Engineer: The target is an HTH LytTR-type domain-containing protein from Bacteroidia, possibly just one domain of it, and the binder is a nanobody.

Target sequence: MSTYNIYVPTEKGKMKIDCSQILYIESSLQFTRITFVNNENLELLLTMSETEHLLFNQGFFRFNNKYLVNLKYVEVVFPSDASKVVLENGKEIFVNHNKKEELFESLRQVYDLQELA

Starting nanobody: QVQLVESGGGSVQAGGSLRLSCAASGNTSSLKTFGWFRQAPGKEREGVAALLTGFDRTYYADSVKGRFTVSLDNAKNTVYLQMNSLKPEDTALYYCAAVGPYYMKGGLSEDVYDYWGQGTQVTVSA

Here is the predicted structure of the unmutated complex.
Amino acid sequence: MSTYNIYVPTEKGKMKIDCSQILYIESSLQFTRITFVNNENLELLLTMSETEHLLFNQGFFRFNNKYLVNLKYVEVVFPSDASKVVLENGKEIFVNHNKKEELFESLRQVYDLQELA
Amino acid sequence: QVQLVESGGGSVQAGGSLRLSCAASGNTSSLKTFGWFRQAPGKEREGVAALLTGFDRTYYADSVKGRFTVSLDNAKNTVYLQMNSLKPEDTALYYCAAVGPYYMKGGLSEDVYDYWGQGTQVTVSA
Repeated sequence: MSTYNIYVPTEKGKMKIDCSQILYIESSLQFTRITFVNNENLELLLTMSETEHLLFNQGFFRFNNKYLVNLKYVEVVFPSDASKVVLENGKEIFVNHNKKEELFESLRQVYDLQELA
Repeated sequence: QVQLVESGGGSVQAGGSLRLSCAASGNTSSLKTFGWFRQAPGKEREGVAALLTGFDRTYYADSVKGRFTVSLDNAKNTVYLQMNSLKPEDTALYYCAAVGPYYMKGGLSEDVYDYWGQGTQVTVSA
């Protein structure tokens, strides 16, 4: 039983979101935006920090000020000096050097909970 | 810049065991995902086992689970495939493969690998 729903405020009202369908969240000065695995977007009336709190312990990892990523959709990890991950939709996201070990530990945890194909 | 050489193949009766070795040389510190593949006569090459070096994780094809074990000796830059309880259908040319990045998925898919050995024959008689 891995379904986890959150209820988020949007311009069109409070919406129910299945967290398993979230690919990543992007934040800027003007918005916090979900991108879903089907490539649809949803802008939230939440900060990145508030969104991260709602997704606590659901397999999300904060790569930087801009990106919060559902780790189950990380497909490739490049362990170079400026580590890069590639998501299932081909998006590339870089992790800060000081967060590399935390990322790998988080990936181990998420990976241990998923069956291998 | 990377070379993979398999060894340890041979002939064995059903129920027997073999250990394959894959010695990696060249710029090997960048290699993070290793795989074993096999190709039986007249069949497509298929993934058998895979290992991610930075995650104590291994992957196996359903047909070999519980019988085959993949492991790594970092000091020797050598990947092993321990094959127990061998069956005639395990008869194949076995290949070692490697690639730089960690592949969190698809480690049994041959199209993610950049480096390949020449293969070592395993023959299991009834």

Where do they meet?

Analyst: The site spans a target strand, Glu75 to Phe78, its flanking loops, and a helical face bearing Phe104, Leu107, Arg108 and Tyr111. Numbering runs sequentially along each chain, without an antibody scheme. All structures and binding effects here are computed predictions, not laboratory measurements.

In the binder's CDR3, Tyr102 and Met104 form backbone hydrogen bonds with target Val77 and Glu75, respectively. CDR2 meets the helical face through Gly54, Phe55 and Arg57. Each round starts from the best design so far, the baseline.

Engineer: What does F55Y+L108W do?

Analyst: It is far inferior by the score. Binder Phe55 originally rests against target Phe104, Leu107 and Arg108, while binder Leu108 has no steady contact. The variant cannot be placed reliably. A hydroxyl may suit that greasy patch poorly, but the tryptophan could also be responsible.

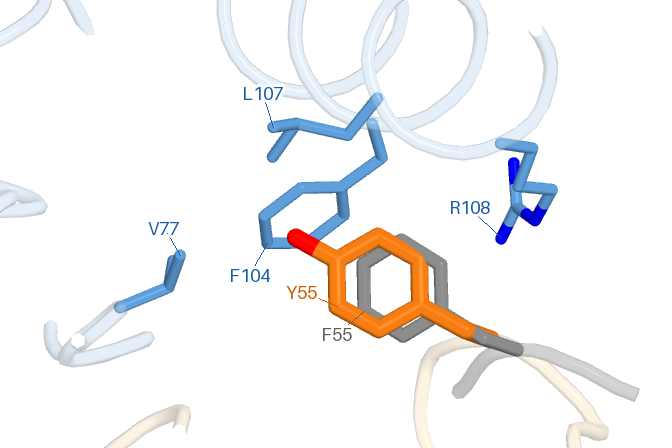
F55Y is overlaid on the earlier pose near target Val77, Phe104, Leu107 and Arg108, with the old side chain gray, the new orange and the target blue. Only one of the repeated predictions is pictured each time, with dashes for its possible hydrogen bonds; the text goes by what most predictions agree on, which may be fewer bonds.

Engineer: And G54N+F55I+R57Y+Y103P?

Analyst: Also far inferior, with no dependable binding geometry. The mutations put several binder contacts at risk: Gly54's backbone hydrogen bond to target Arg108, Phe55's packing, Arg57's salt bridge to target Asp112, and Tyr103's contact with target Val76. Their effects cannot be separated.

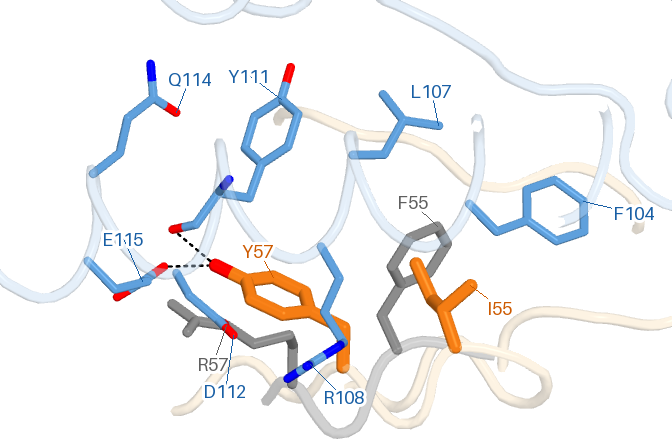
R57Y and F55I are shown with target Phe104, Arg108, Tyr111 and Asp112.

Engineer: How about Y59R+Y103H?

Analyst: The score is about level, so neither is kept. Binder position 59 trades a glancing contact with target Tyr111 for one with Glu115. His103 lies against target Val76 as tyrosine does, suggesting another flat ring can serve there.

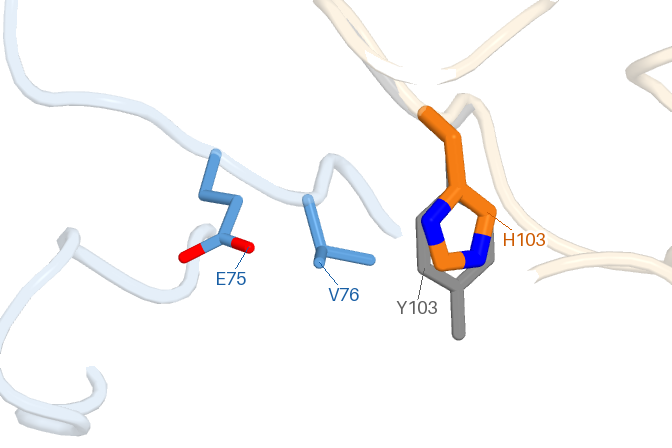
Y103H appears beside target Glu75 and Val76.

Engineer: What comes of G54Y+Y102N+Y103F+K105P?

Analyst: By the score, a far inferior design. In the baseline, Tyr102 contacts target Val77, Pro79 and Phe104, while Lys105 bonds to the backbone of target Lys72 and pairs with Glu88. No trustworthy complex emerges for the variant. Losing that ring and that charge are plausible costs.

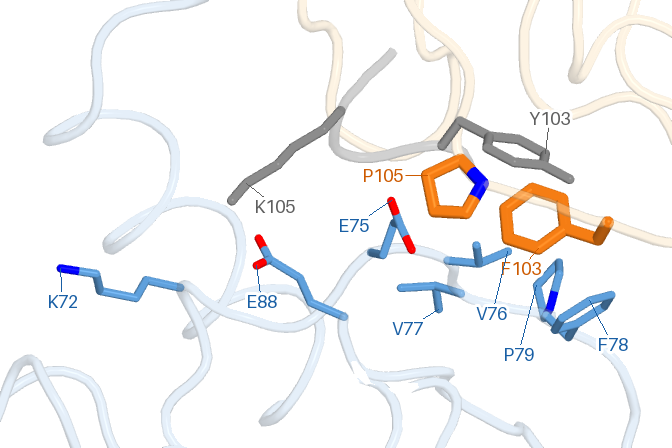
K105P and Y103F are overlaid on the earlier pose near target Lys72, Val76 and Glu88.

Engineer: And G54D+P101N+Y103S+L108F?

Analyst: That is inferior to the baseline. Binder Asp54 loses the hydrogen bond to target Arg108, and Ser103 leaves target Val76, only grazing Glu75. Either loss could matter. Binder Asn101 retains proline's contacts with target Val76 and Phe78, and binder position 108 still has no steady partner.

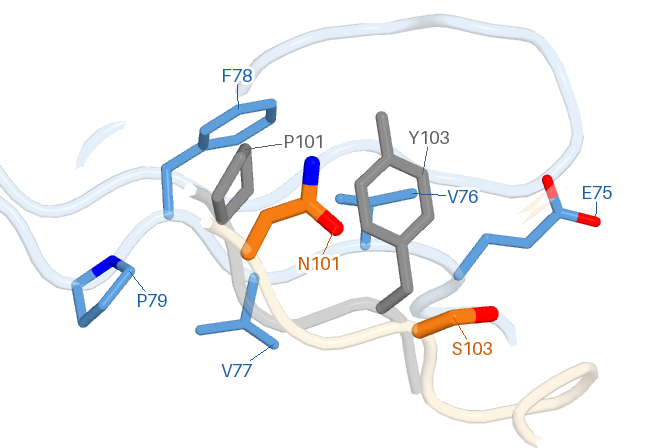
P101N and Y103S are drawn along target Glu75 to Pro79.

Engineer: How does K32L+Y102R fare?

Analyst: The score rates it far inferior. Binder Lys32 and Tyr102 both touch target Pro79 beforehand, and the new contacts are too uncertain to describe. Arginine puts a flexible, charged chain where a ring meets nonpolar surface, a possible cause that this pair cannot isolate.

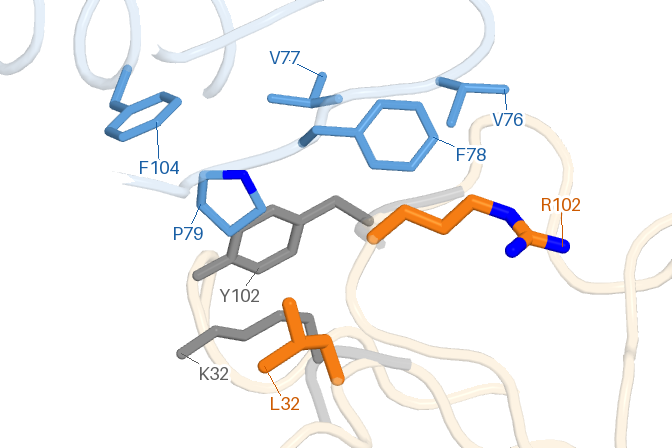
Y102R and K32L are shown near target Val77, Pro79 and Phe104.

Engineer: What about F55V+Y59A+Y102S+M104L?

Analyst: Far inferior again, and without a credible pose. Binder Met104 normally nestles among target Val74, Glu75, Val77 and Tyr111. Leucine changes that shape, while the other mutations strip away rings, including those against target Phe104. Too much hydrophobic packing may disappear at once.

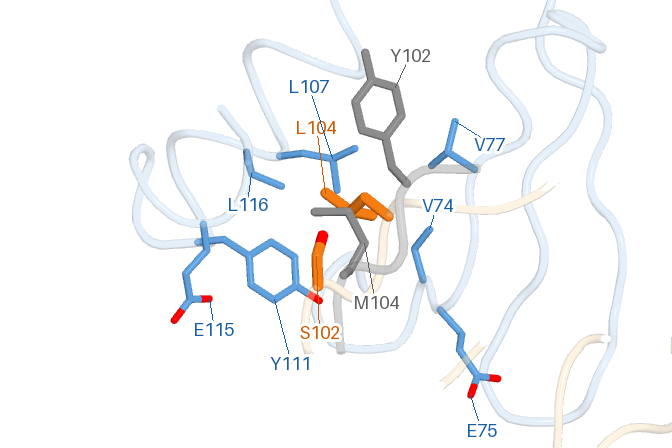
M104L and Y102S appear with target Val74, Glu75, Val77 and Tyr111.

Engineer: And F55L+Y102W?

Analyst: This pair is superior by the score and becomes the baseline. Binder Trp102 keeps the backbone bond to target Val77 and the packing against Val77, Pro79 and Phe104. Binder Leu55 still meets target Arg108 but gives up Phe104 and Leu107. The broader indole may cover the nonpolar patch better, though neither mutation is tested alone.

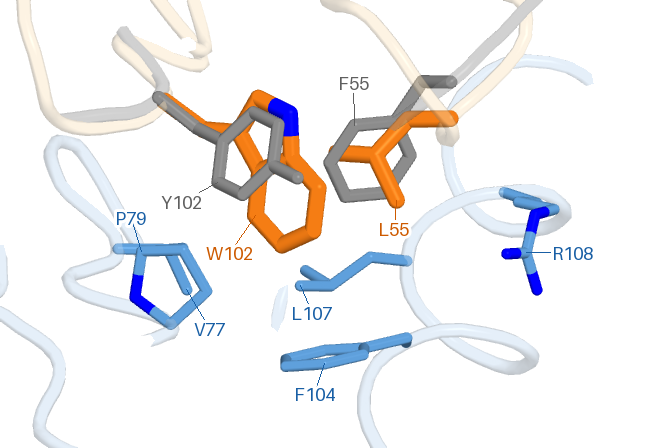
Y102W and F55L are drawn with target Val77, Pro79, Phe104 and Arg108.

Engineer: From there, what does K32R+L55I give?

Analyst: An inferior result by the score. Both positions keep their packing, and the binder even gains hydrogen bonds from Arg32 to target Ser80 and from the Ile55 backbone to target Arg108, plus a salt bridge from Arg57 to target Glu115. The contacts do not explain the decline.

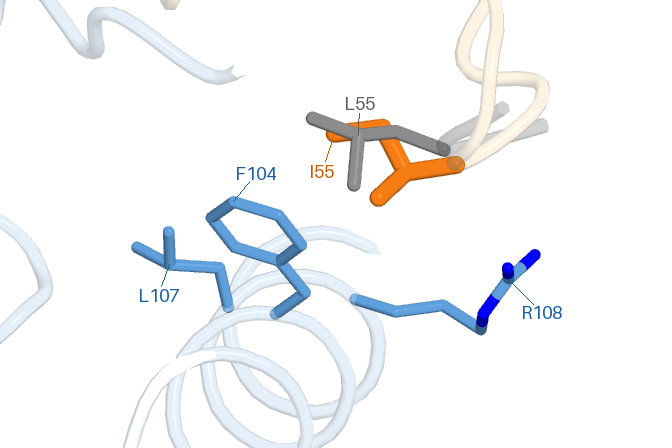
L55I is shown beside target Phe104, Leu107 and Arg108.

Engineer: How does R57I+G106K compare?

Analyst: It is superior, and both mutations carry forward. Binder Arg57, which in this baseline no longer pairs with target Asp112, leans on target Tyr111, and isoleucine does that without a charge. Lys106 adds a salt bridge to target Glu75 where glycine has no steady contact, and the Leu55 backbone gains a hydrogen bond to target Arg108. Any of these could help predicted binding.

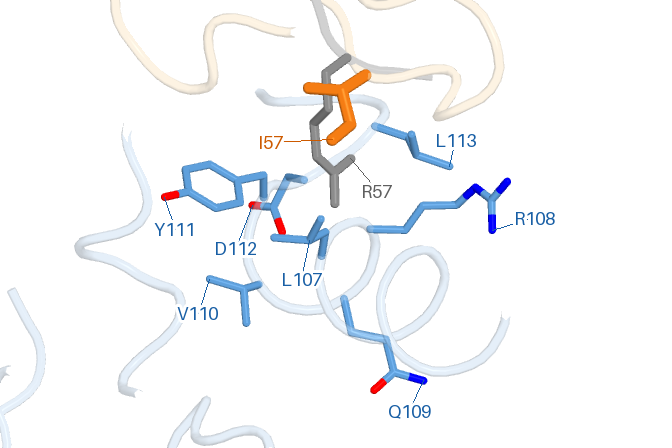
R57I appears alongside target Leu107 to Leu113, including Tyr111.

Engineer: What about K32R+T53S?

Analyst: Essentially unchanged by the score, so the baseline stays. Binder Arg32 sits against target Pro79 as lysine does, and position 53 has no lasting contact either way. K32R looks harmless here, which hints that L55I is the liability in their earlier pairing.

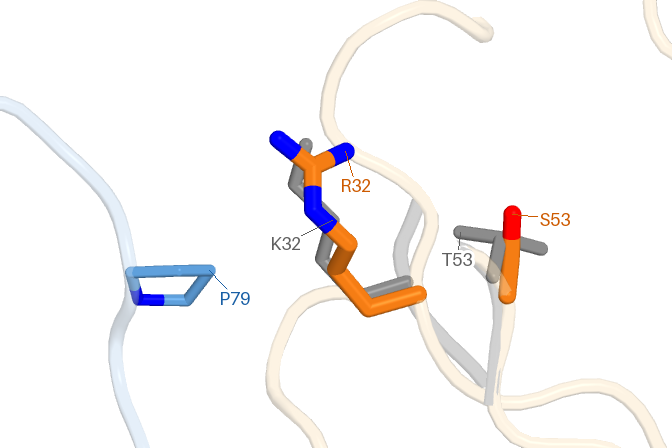
K32R and T53S are shown with target Pro79.

Engineer: And K32E+G54D+Y59Q+Y103K?

Analyst: The variant is far inferior. Binder Glu32 still reaches target Pro79, but Asp54 drops the bond to target Arg108, Gln59 loses a faint contact with target Tyr111, and Lys103 merely brushes target Glu75 and Val76. The losses at 54 and 103 echo the earlier G54D round.

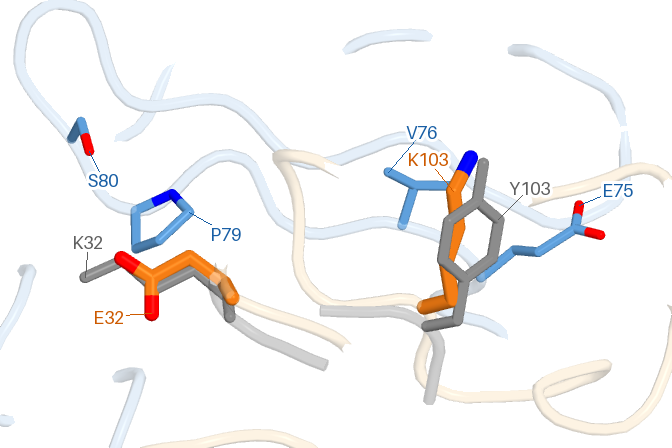
K32E and Y103K are drawn near target Glu75, Val76, Pro79 and Ser80.

Engineer: What happens with M104I+K105H?

Analyst: By the score it is far inferior, and its placement is unresolved. Baseline Met104 reaches from the target strand to Leu107 and Tyr111, while Lys105 engages target Lys72, Glu88 and Tyr111. Isoleucine, shorter and branched near the backbone, may fail to span that gap, but this round alone cannot assign blame.

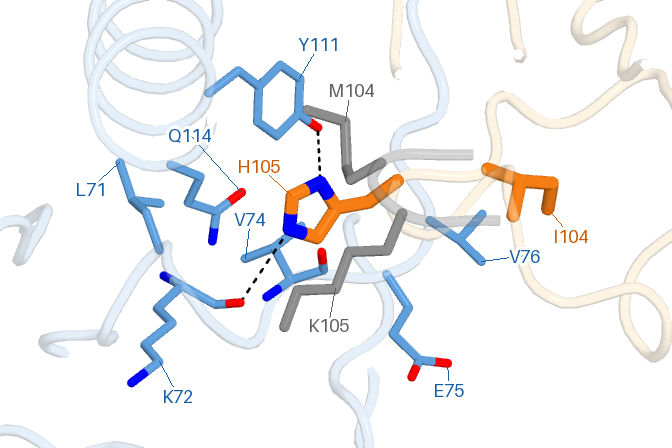
K105H and M104I appear among target Lys72, Val74, Glu75 and Tyr111.

Engineer: How about Y59M+Y103F?

Analyst: It roughly ties the baseline and is not adopted. Binder Phe103 preserves the packing against target Val76, so the hydroxyl seems dispensable. Met59 loses the marginal touch on target Tyr111 at no evident cost.

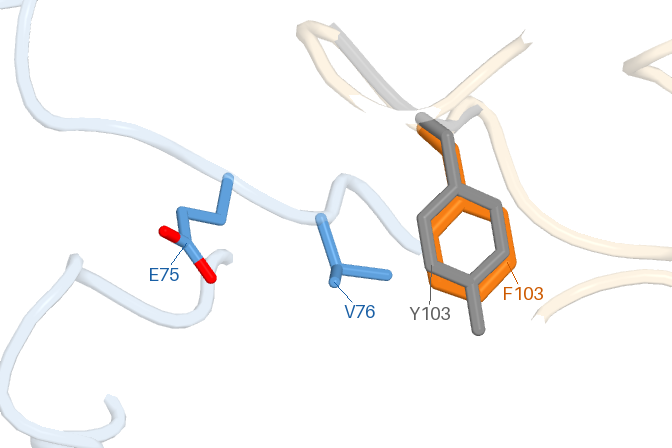
Y103F is shown next to target Glu75 and Val76.

Engineer: And G54D+Y59W?

Analyst: That pair is inferior by the score. Binder Asp54 has no stable contact in place of glycine's bond to target Arg108, while position 59 skims target Glu115 instead of Tyr111. Since 59 tolerates other replacements, G54D is the likelier cause, perhaps because the loop needs glycine's flexibility or small size.

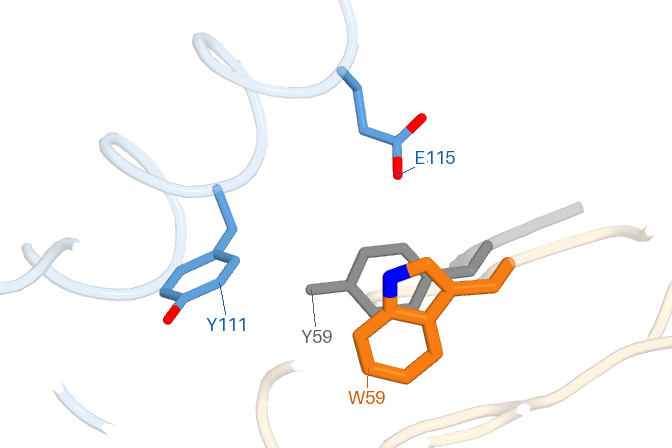
Y59W is drawn with target Tyr111 and Glu115.

Engineer: What does D56F+Y103W do?

Analyst: It comes out far inferior, with no convincing arrangement on the target. Binder Asp56 has no steady target contact to lose, though it might support its own loop. Tryptophan may be too bulky where binder Tyr103 meets target Val76. Both explanations are conjecture.

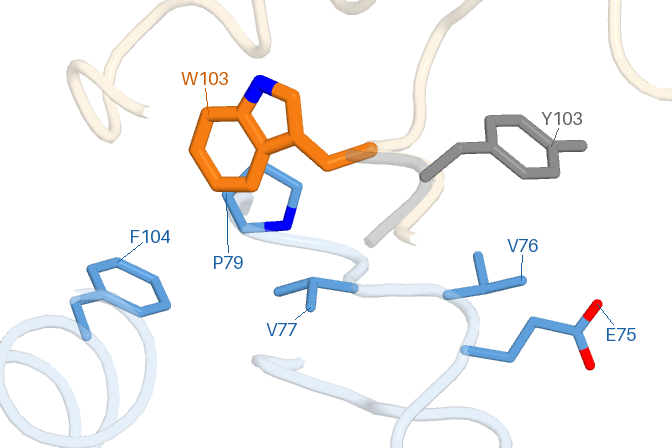
Y103W appears near target Glu75, Val76, Val77, Pro79 and Phe104.

Engineer: And T28A+K32F+P101V+K105H?

Analyst: The score finds it superior, and all four are kept. Binder His105 gives up lysine's salt bridge to target Glu88, retains the Lys72 backbone bond and Tyr111 packing, and adds packing against Glu75 and hydrogen bonds to Tyr111 and the Val74 backbone. Binder Phe32 still meets target Pro79, Val101 still covers target Val76 and Phe78, and position 28 remains without a steady partner.

Histidine's compact polar ring may suit this corner, although the credit cannot be divided. Its presence here also points to M104I as the earlier problem.

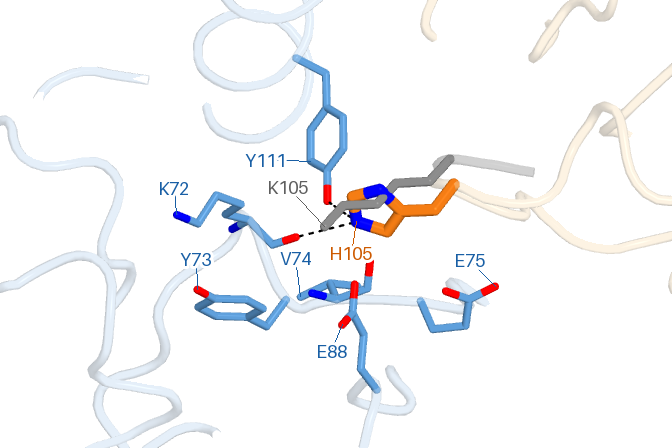
K105H is shown among target Lys72, Val74, Glu75, Glu88 and Tyr111.

Engineer: Which design is best overall?

Analyst: The one carrying T28A+K32F+F55L+R57I+P101V+Y102W+K105H+G106K. It is far superior to the start by the score, and its interface is predicted with confidence.

Final sequence: QVQLVESGGGSVQAGGSLRLSCAASGNASSLFTFGWFRQAPGKEREGVAALLTGLDITYYADSVKGRFTVSLDNAKNTVYLQMNSLKPEDTALYYCAAVGVWYMHKGLSEDVYDYWGQGTQVTVSA

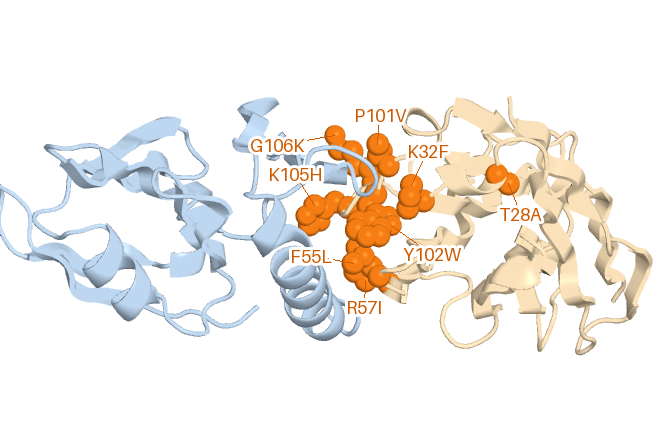
The whole final complex has the target in pale blue and the binder in pale orange, with side chains that differ from the start as orange spheres.

Engineer: What does this target want from a binder?

Analyst: The predictions favor a CDR3 that pairs its backbone with target Glu75 and Val77 and fills the neighboring nonpolar surface. That means a large aromatic at binder 102, against target Pro79 and Phe104, and flexible methionine at binder 104, reaching target Leu107 and Tyr111. A single ring, whether tyrosine, phenylalanine or histidine, suits binder 103.

Around that core, the favored binder has valine at 101, hydrogen-bonding histidine at 105, and lysine at 106 beside target Glu75, though the final model shows packing there rather than a salt bridge. Binder Phe32 covers target Pro79. In CDR2, Gly54 bonds to target Arg108, Leu55 lies against target Phe104 and Arg108, and Ile57 meets target Tyr111.

The predictions disfavor designs that replace binder Gly54 or Met104, remove the ring at 102 or 103, or put tryptophan at 103 or isoleucine, valine or tyrosine at 55. Because every round combines mutations, these preferences remain inferences.